Sequence edits at the interface between a designed minibinder and a nitrate/nitrite response regulator

The target was the nitrate/nitrite response regulator protein from Gammaproteobacteria; the sequence used may be one domain of it.

Target sequence: MQEKLKVLLIDDHPLMRRGIKQLIELEENFEVIADVGSGAEGISVALQTSPDLIILDLNMKGLSGLDTLRGLRAEEVDARIAILTVSDAKNDILL

Starting binder sequence: SFIIAYIIKIALLLIQALPLSFDDVAKKVKKKFPDFNVKAYEKDGKYVFEFDVKDGDNKYKIIMYVTIIKPDENDDDPAGVDYIFKVHVENLN

Here is the predicted structure of the unmutated complex.
Amino acid sequence: MQEKLKVLLIDDHPLMRRGIKQLIELEENFEVIADVGSGAEGISVALQTSPDLIILDLNMKGLSGLDTLRGLRAEEVDARIAILTVSDAKNDILL
Amino acid sequence: SFIIAYIIKIALLLIQALPLSFDDVAKKVKKKFPDFNVKAYEKDGKYVFEFDVKDGDNKYKIIMYVTIIKPDENDDDPAGVDYIFKVHVENLN
């Protein structure tokens, strides 16, 4: 049995979160063990589930992804944390 | 549609390939996406990956800026590493 990395997904966009979860689970080495809609819930769940990897949306309402990252590190969550921010060409949010 | 899927796939590949050297990571990315004209370089302390992607008749450039923050540069334990992926998508018509 190959080991799968346990993933916690933190994203306050429900449709996007569902799509990202499905895409992650297409990869054989990853399993989404929880997905949550807020930074505060994400910190609580990370402490309960001890994920290997946290994927975190930067553009969450209220508490920013950076503030959530800082909270995770302050609680000494041992996961690798990946903050992901995506823009498309129509928004022209380059650089 | 397919652009988000490629972005997720690339990010997951990068997360698994690090802590390899940047040159080794670049080789893995180029091998995984041989048709994407992958360009990999360092700029302003960040790793940069560029991909030319086709979705039907549409052509896009994906530019991924990667910042890697290790809690201890001398510790090769991947736990506690932070990755910041800033991804831009350009329509090339």

All structures and outcomes below were computed, the effects on binding being predicted by scoring modelled interfaces, and nothing was measured.

1. The first design carried A5E + Q16K + Y83M. In the starting design, which was the first working design, Ala5 and Gln16 lay on helix 1 against the target's Leu23 and Phe30. Tyr83, on strand 4, rested on the target's Arg80 and Ala82 and paired through its backbone with Ile81 and Ile83. By the score the triple edit was inferior, and the working design stayed as it was. Glu5 and Lys16 kept their predecessors' contacts, and Met83 kept the strand pairing but lost the side-chain contacts with Arg80 and Ala82. Backbone hydrogen bonds from the binder's Ile15, Gly80 and Val81 also disappeared. Methionine lacks tyrosine's aromatic ring, which may have cost contact at position 83, but the three edits cannot be separated.

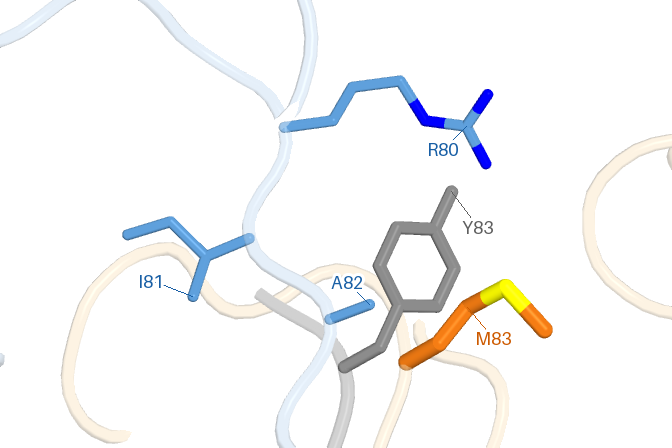
Close-up of Y83M with the target's Arg80, Ile81 and Ala82; the old side chain is gray, the new one orange and the target's residues blue. In every panel, a dashed line is a polar contact in that particular model; only those that persist from model to model count as bonds in the text.

2. The next design combined I7G on helix 1 with V89M near the end of strand 4. Ile7 contacted the target's Val86, while Val89 paired backbone to backbone with the target's Ser87. This design, too, was inferior by the score, and neither edit was kept. Gly7 and Met89 both lacked lasting contacts with the target. The binder's Ile3 moved onto Val86 and its Ile8 onto Leu84, without making up the difference. Glycine has no side chain with which to replace isoleucine's nonpolar contact, a likely part of the loss.

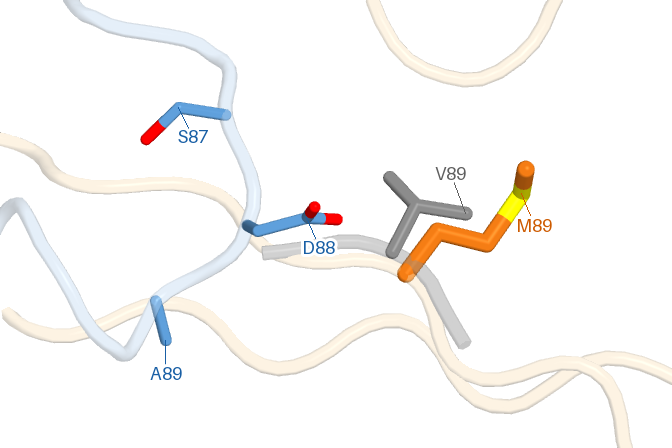
Close-up of V89M with the target's Ser87, Asp88 and Ala89.

3. I4A + F85S changed one residue on helix 1 and one on strand 4. Ile4 made only slight contact with the target's Leu23. Phe85 lay against Ala82 and Leu84 and paired through its backbone with Ile83 and Thr85. The score placed this design far below the working design, which was retained. Ala4 found new contacts with the target's Ile93 and Leu94, and Ser85 preserved the strand pairing but not the side-chain contacts. A small polar serine probably suits the nonpolar Ala82 and Leu84 poorly, though I4A may have contributed.

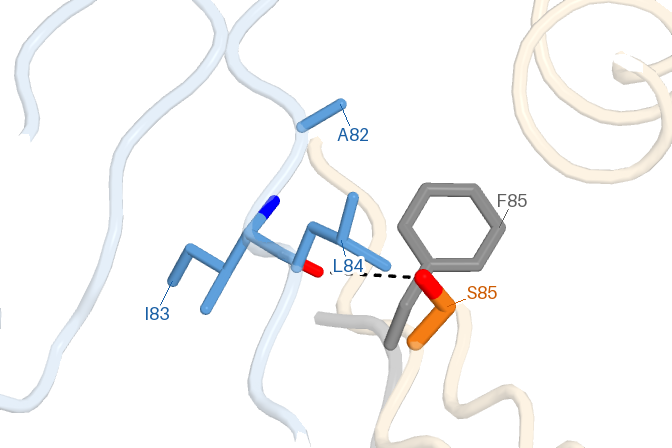
Close-up of F85S with the target's Ala82, Ile83 and Leu84.

4. In G80A + Y83V + F85Q, the first edit fell in the loop before strand 4 and the others on the strand itself. Gly80 gave a backbone hydrogen bond to the target's Arg73; Tyr83 and Phe85 made the contacts described above. The score was level with that of the working design, so none of the edits was carried forward. Ala80 lost its contact with Arg73. Val83 kept the backbone pairing and the contact with Ala82, and Gln85 kept only the pairing. The binder's Ile8, Ala11 and Ile15 gained contacts with Ile24, Leu84 and Ala82 respectively, which may have offset the losses.

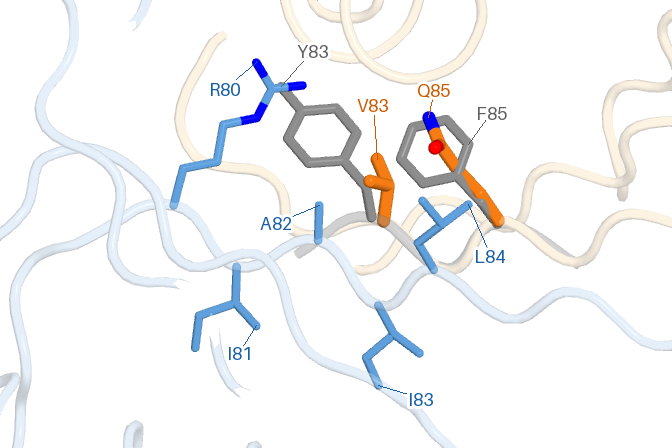
Close-up of Y83V + F85Q with the target's Arg80, Ile81, Ala82, Ile83 and Leu84.

5. D82I + H88Y altered two strand 4 residues. Asp82 formed a salt bridge with the target's Arg73, and His88 a hydrogen bond with its Ser87. The pair proved superior by the score, and both edits entered the working design. Ile82 now lay against the target's Leu69, and Tyr88 against Ser87. A nonpolar side chain beside Leu69 may have more than repaid the lost salt bridge, but the result belongs to the pair.

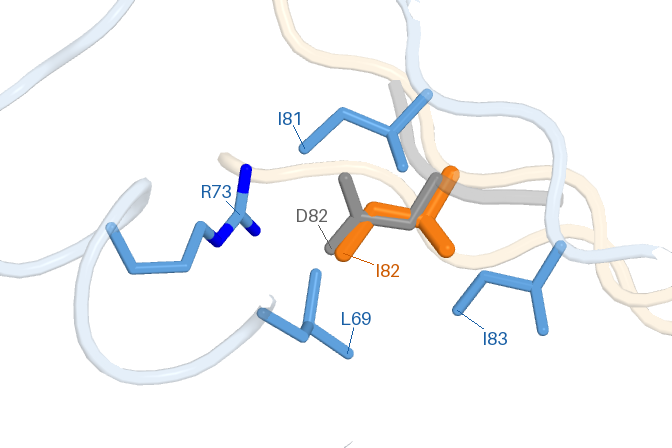
Close-up of D82I with the target's Leu69, Arg73, Ile81 and Ile83.

6. A5G + F85N + Y88W was built on that new working design. Ala5 met Leu23, Phe85 met Ala82 and Leu84 while pairing with Ile83 and Thr85, and Tyr88 met Ser87. The outcome was inferior by the score, and the working design did not change. The binder settled in a different position on the target, so contacts cannot be compared one for one. Gly5 hardly reached Leu23, Asn85 lost both its side-chain contacts and its strand pairing, and Trp88 only grazed Ile93. Polar asparagine is a poor substitute for phenylalanine's nonpolar surface, which may have contributed.

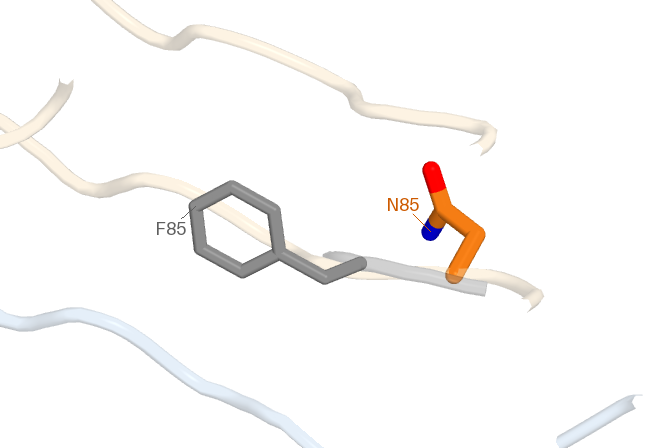
Close-up of F85N, with the old binder laid onto the new pose and no target residue close enough to be drawn.

7. The edits L12F + G80A + Y88W came next. Leu12, on helix 1, sat against the target's Ile24, Glu27 and Phe30. Gly80 made backbone hydrogen bonds to Arg73 and Asp78, and Tyr88 contacted Ser87. By the score this design was far inferior, and all three edits were dropped. Phe12 reached Ile24, Phe30, Leu53 and Ile55, and Trp88 spread over Ser87, Asp88, Ala89 and Lys90. Ala80, however, lost both hydrogen bonds, and the binder's Asp77 came close to the target's Asp78, where like charges should repel. That may explain part of the drop; the wider side-chain contacts do not.

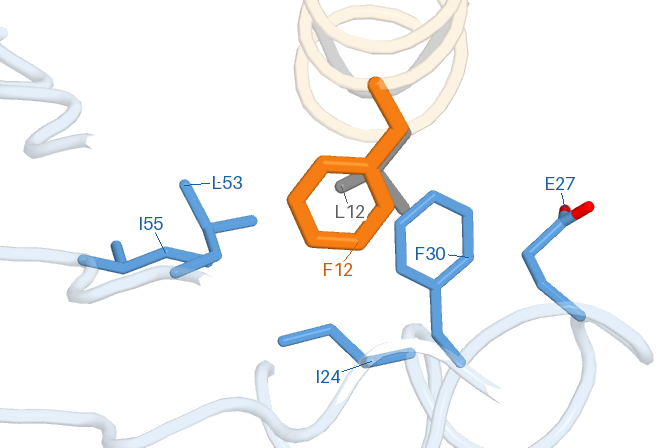
Close-up of L12F with the target's Ile24, Glu27, Phe30, Leu53 and Ile55.

8. L12V + Q16A + Y88K followed. Leu12 and Tyr88 had the contacts just given, and Gln16 formed a hydrogen bond with the target's Asn29 while resting on Phe30. The score showed no real difference, and the working design was left unaltered. The binder again took up a shifted position. Val12 touched Ile55, Ala16 touched Leu53 and gave a backbone hydrogen bond to Arg80, and Lys88 scarcely met Ser87. The binder's Phe2 gained contacts with Gly19, Ile20 and Leu23, while Ala5, Ile7 and Ile8 lost some of theirs. These nonpolar gains may have balanced the losses.

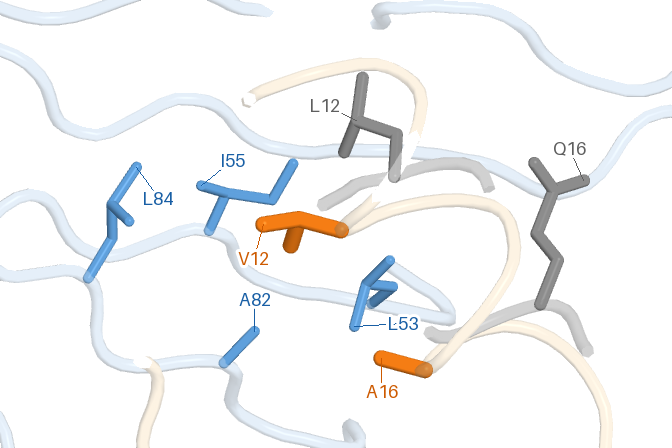
Close-up of L12V + Q16A, with the old binder laid onto the new pose and the target's Leu53, Ile55, Ala82 and Leu84.

9. L12V + V81D + Y88N again touched positions 12 and 88, whose contacts in the working design were unchanged, and added Val81, a loop residue paired through its backbone with the target's Ile81. The result was inferior by the score, and nothing was carried forward. Val12 kept Glu27 and Phe30 but lost Ile24, Asp81 kept its backbone pairing, and Asn88 made only weak contact with Ser87. Valine is smaller than leucine, which may account for the missing contact with Ile24.

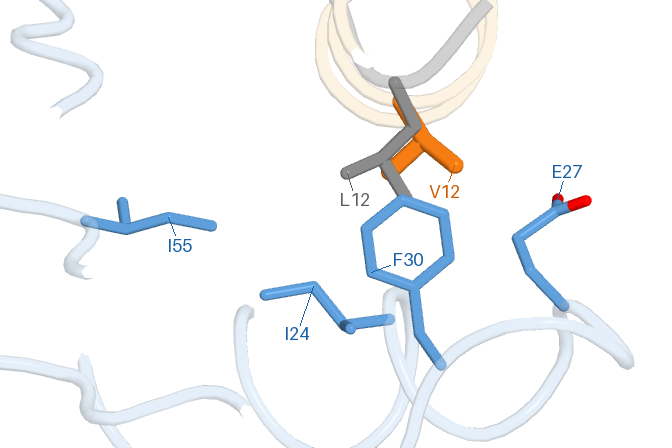
Close-up of L12V with the target's Ile24, Glu27, Phe30 and Ile55.

10. I82T + V87S + N91Y lay entirely on strand 4. Ile82 rested on the target's Leu69, Val87 paired with Thr85 and Ser87 and touched Val86, and Asn91 had no lasting contact. This design was superior by the score and became the working design. Thr82 stayed against Leu69 and added a hydrogen bond to Arg73. The binder's Ser87 reproduced the contacts of Val87, and Tyr91 came lightly against Asp88. Threonine is both polar and partly nonpolar, which may suit a site bordered by Arg73 and Leu69. No single edit can claim the gain.

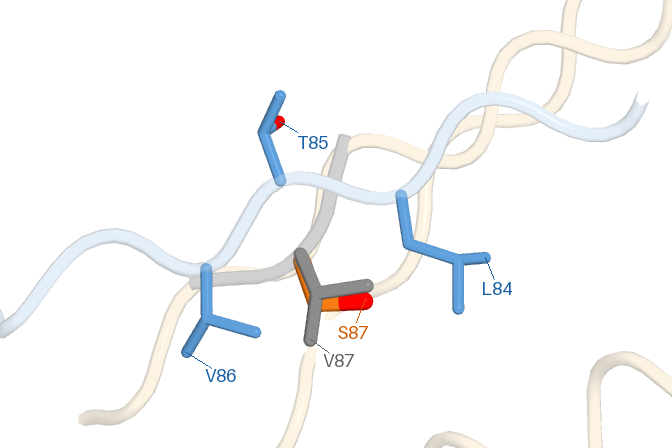
Close-up of V87S with the target's Leu84, Thr85 and Val86.

11. A5V + T82M changed Ala5, in contact with Leu23, and the newly introduced Thr82, which touched Leu69 and hydrogen-bonded to Arg73. The score ranked the design as inferior, and Ala5 and Thr82 remained. Val5 still met Leu23. Met82 contacted Leu69, Ile81 and Ile83, but the hydrogen bond to Arg73 was gone, as was one from the backbone of the binder's Val81. Methionine's nonpolar side chain cannot replace threonine's polar contact, a plausible reason for the decline.

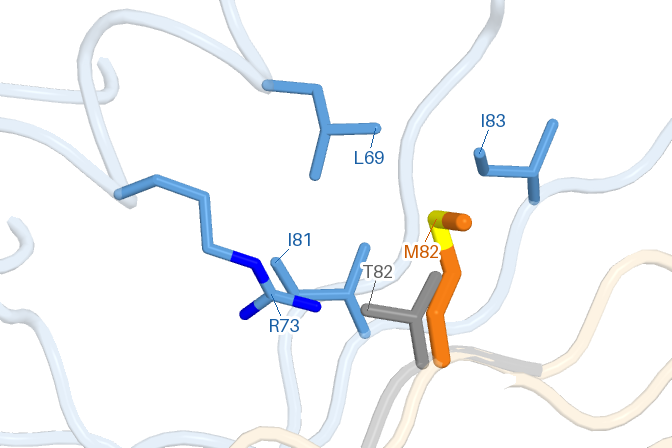
Close-up of T82M with the target's Leu69, Arg73, Ile81 and Ile83.

12. K9D + L12Y + K86R paired two helix 1 edits with one on strand 4. Lys9 lay at the edge of contact with the target's Glu27, Leu12 met Ile24, Glu27 and Phe30, and Lys86 brushed Thr85. Judged by the score, the design was far inferior, and the working design was kept. Tyr12 hydrogen-bonded to Glu27 and still touched Phe30, but lost Ile24. The side chain of Arg86 hydrogen-bonded to the backbone of Leu94 and contacted Leu95. Asp9 placed a negative charge near the negative Glu27, and the resulting repulsion probably contributed.

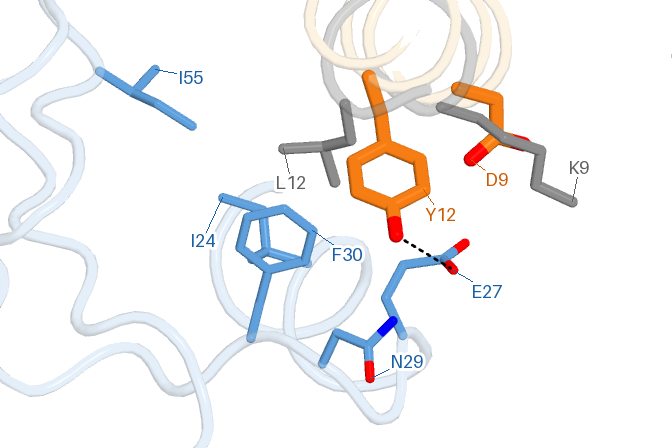
Close-up of L12Y + K9D with the target's Ile24, Glu27, Asn29, Phe30 and Ile55.

13. L12V was then tried alone, with Leu12 still against Ile24, Glu27 and Phe30. Even by itself the edit was inferior by the score, and Leu12 was retained. Val12 kept Glu27 and Phe30 but not Ile24, and the binder's Gln16 lost its hydrogen bond and contact with Asn29. Here the loss can be assigned to the one substitution, and valine's smaller nonpolar side chain is the likely cause.

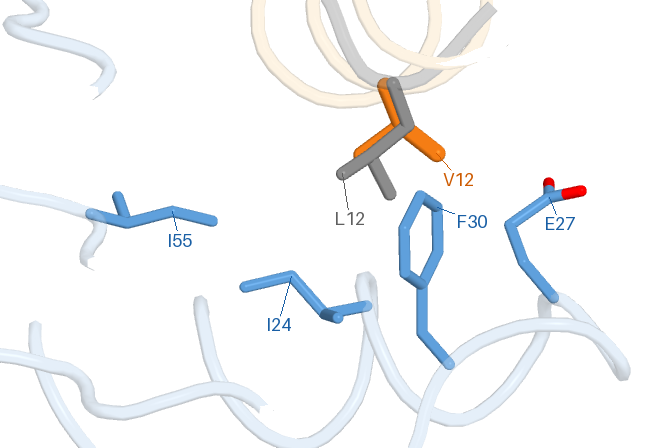
Close-up of L12V with the target's Ile24, Glu27, Phe30 and Ile55.

14. L12I + P78T + Y91F joined a helix 1 edit to one in the loop and one late in strand 4. Leu12 had its usual three contacts, Pro78 rested on the target's Arg80, and Tyr91 made slight contact with Asp88. The design came out inferior by the score, leaving the working design in place. Ile12 retained all three contacts, whereas Thr78 and Phe91 had none that lasted. Phenylalanine lacks tyrosine's polar hydroxyl and may be less at ease near Asp88, but the share of each edit is unknown.

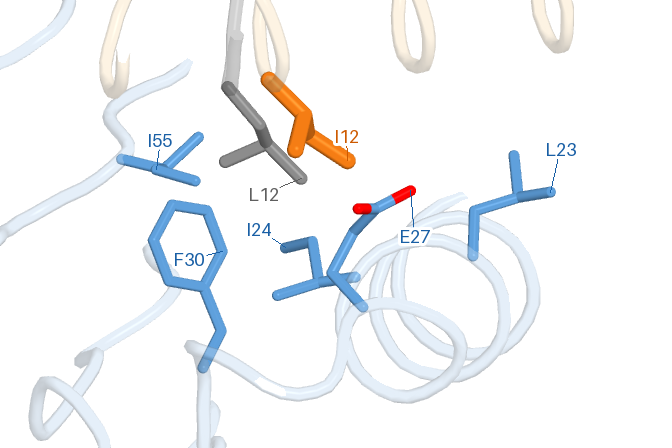
Close-up of L12I with the target's Leu23, Ile24, Glu27, Phe30 and Ile55.

15. P78K + G80L altered the loop alone. Pro78 touched Arg80, and Gly80 made backbone hydrogen bonds to Arg73 and Asp78. The score was inferior, and both original residues stayed. Lys78 held no steady contact, while Leu80 kept the bond to Arg73 and lay against that residue but lost the one to Asp78. Lysine and Arg80 are both positively charged, so repulsion may have played a part.

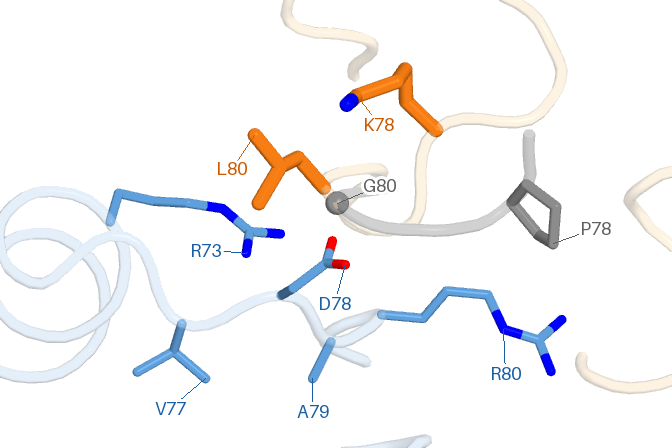
Close-up of G80L + P78K with the target's Arg73, Val77, Asp78, Ala79 and Arg80.

16. A5G + L12S + E90L came next. Ala5 met Leu23, Leu12 met Ile24, Glu27 and Phe30, and Glu90, on strand 4, had no lasting contact. Once more the design was inferior by the score, and no edit was adopted. Gly5 hardly met Leu23, Ser12 lost Ile24, and Leu90 gained Ile93. Replacing leucine with small, polar serine probably weakened the nonpolar contact on helix 1.

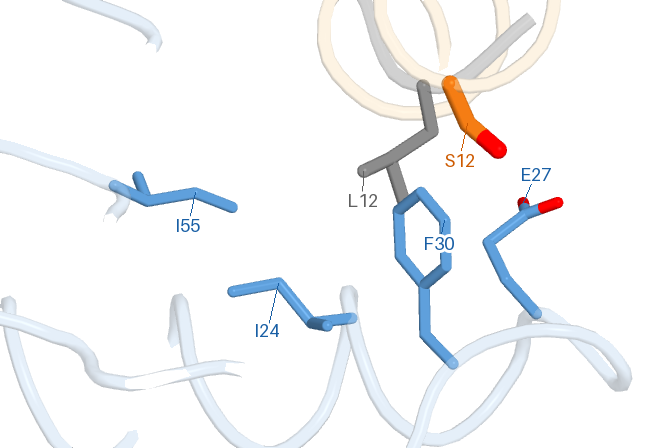
Close-up of L12S with the target's Ile24, Glu27, Phe30 and Ile55.

17. Y88H was a single edit on strand 4, where Tyr88 lay against the target's Ser87. It was superior by the score, and His88 joined the working design, restoring the residue present at the start. His88 hydrogen-bonded to Ser87 and also touched Asp88, while the binder's Ile4 gained Leu94. The gain belongs to this substitution. A compact ring that is both aromatic and polar may suit Ser87 and Asp88.

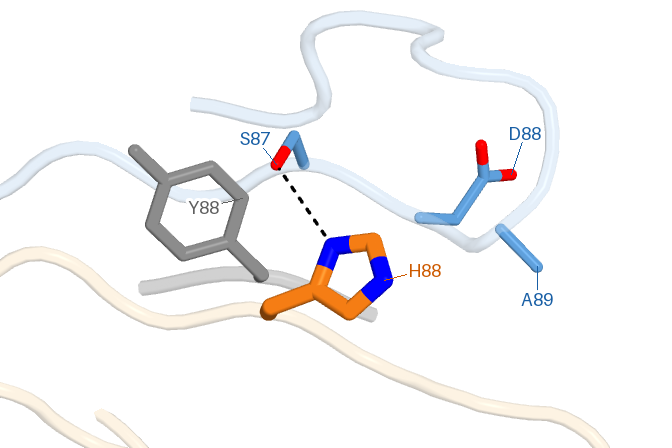
Close-up of Y88H with the target's Ser87, Asp88 and Ala89.

18. I7V + Y91D affected Ile7, in contact with Val86, and Tyr91, in contact with Asp88. The pair was inferior by the score, so Ile7 and Tyr91 remained. Val7 scarcely reached Val86, and Asp91 had no steady contact. The binder's Ile4 lost Leu94, and His88 and Val89 lost Asp88. A negative Asp91 near the negative Asp88 is unfavorable, which may explain part of the result.

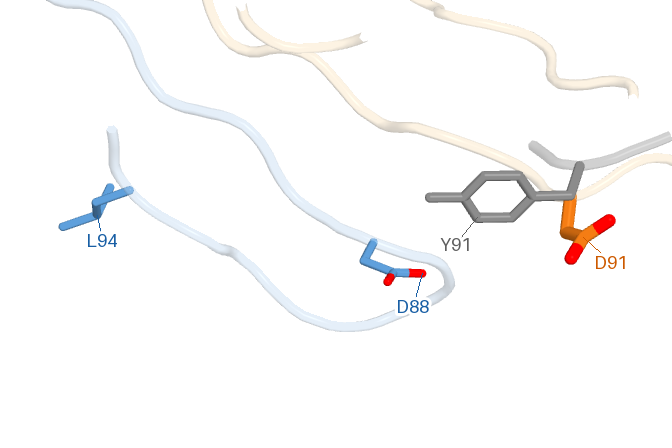
Close-up of Y91D with the target's Asp88 and Leu94.

The best design overall was therefore the one formed by Y88H. It was far superior to the starting design by the score, and differed from it by D82T + V87S + N91Y.

Final binder sequence: SFIIAYIIKIALLLIQALPLSFDDVAKKVKKKFPDFNVKAYEKDGKYVFEFDVKDGDNKYKIIMYVTIIKPDENDDDPAGVTYIFKSHVEYLN

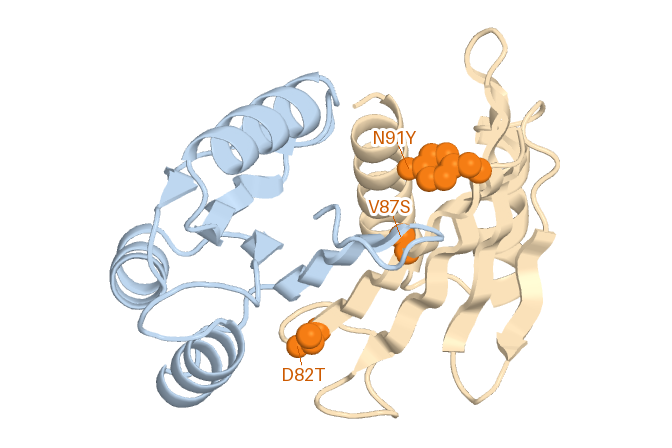
The whole final complex, with the target pale blue, the binder pale orange and the side chains that differ from the start shown as orange spheres.

The predictions favor a binder that offers this target a nonpolar helix face beside a well-paired strand. On helix 1, Leu12 is the best-supported position: valine alone was inferior, and no other replacement tried there, always in company, gave a gain. Ile7 and Ala5 also appear worth keeping, as nonpolar residues against Val86 and Leu23, though their edits were never isolated. Near Glu27, a negative charge is best avoided.

On strand 4, position 82 seems to favor a side chain that can both touch Leu69 and hydrogen-bond to Arg73, as threonine does. Position 85 appears to call for a large nonpolar residue against Ala82 and Leu84; serine and asparagine accompanied losses, although glutamine accompanied a level result. Position 88 favors histidine over tyrosine, the one comparison there made in isolation. Tyrosine at 91 looks preferable to phenylalanine or aspartate near Asp88, and serine at 87 is compatible with the best design, but its own effect is unknown.

In the loop, Pro78 and Gly80 are sensibly left alone, since no replacement improved the score. Above all, added contacts did not guarantee a better prediction: the broad reach of Phe12 and Trp88 came with a large loss.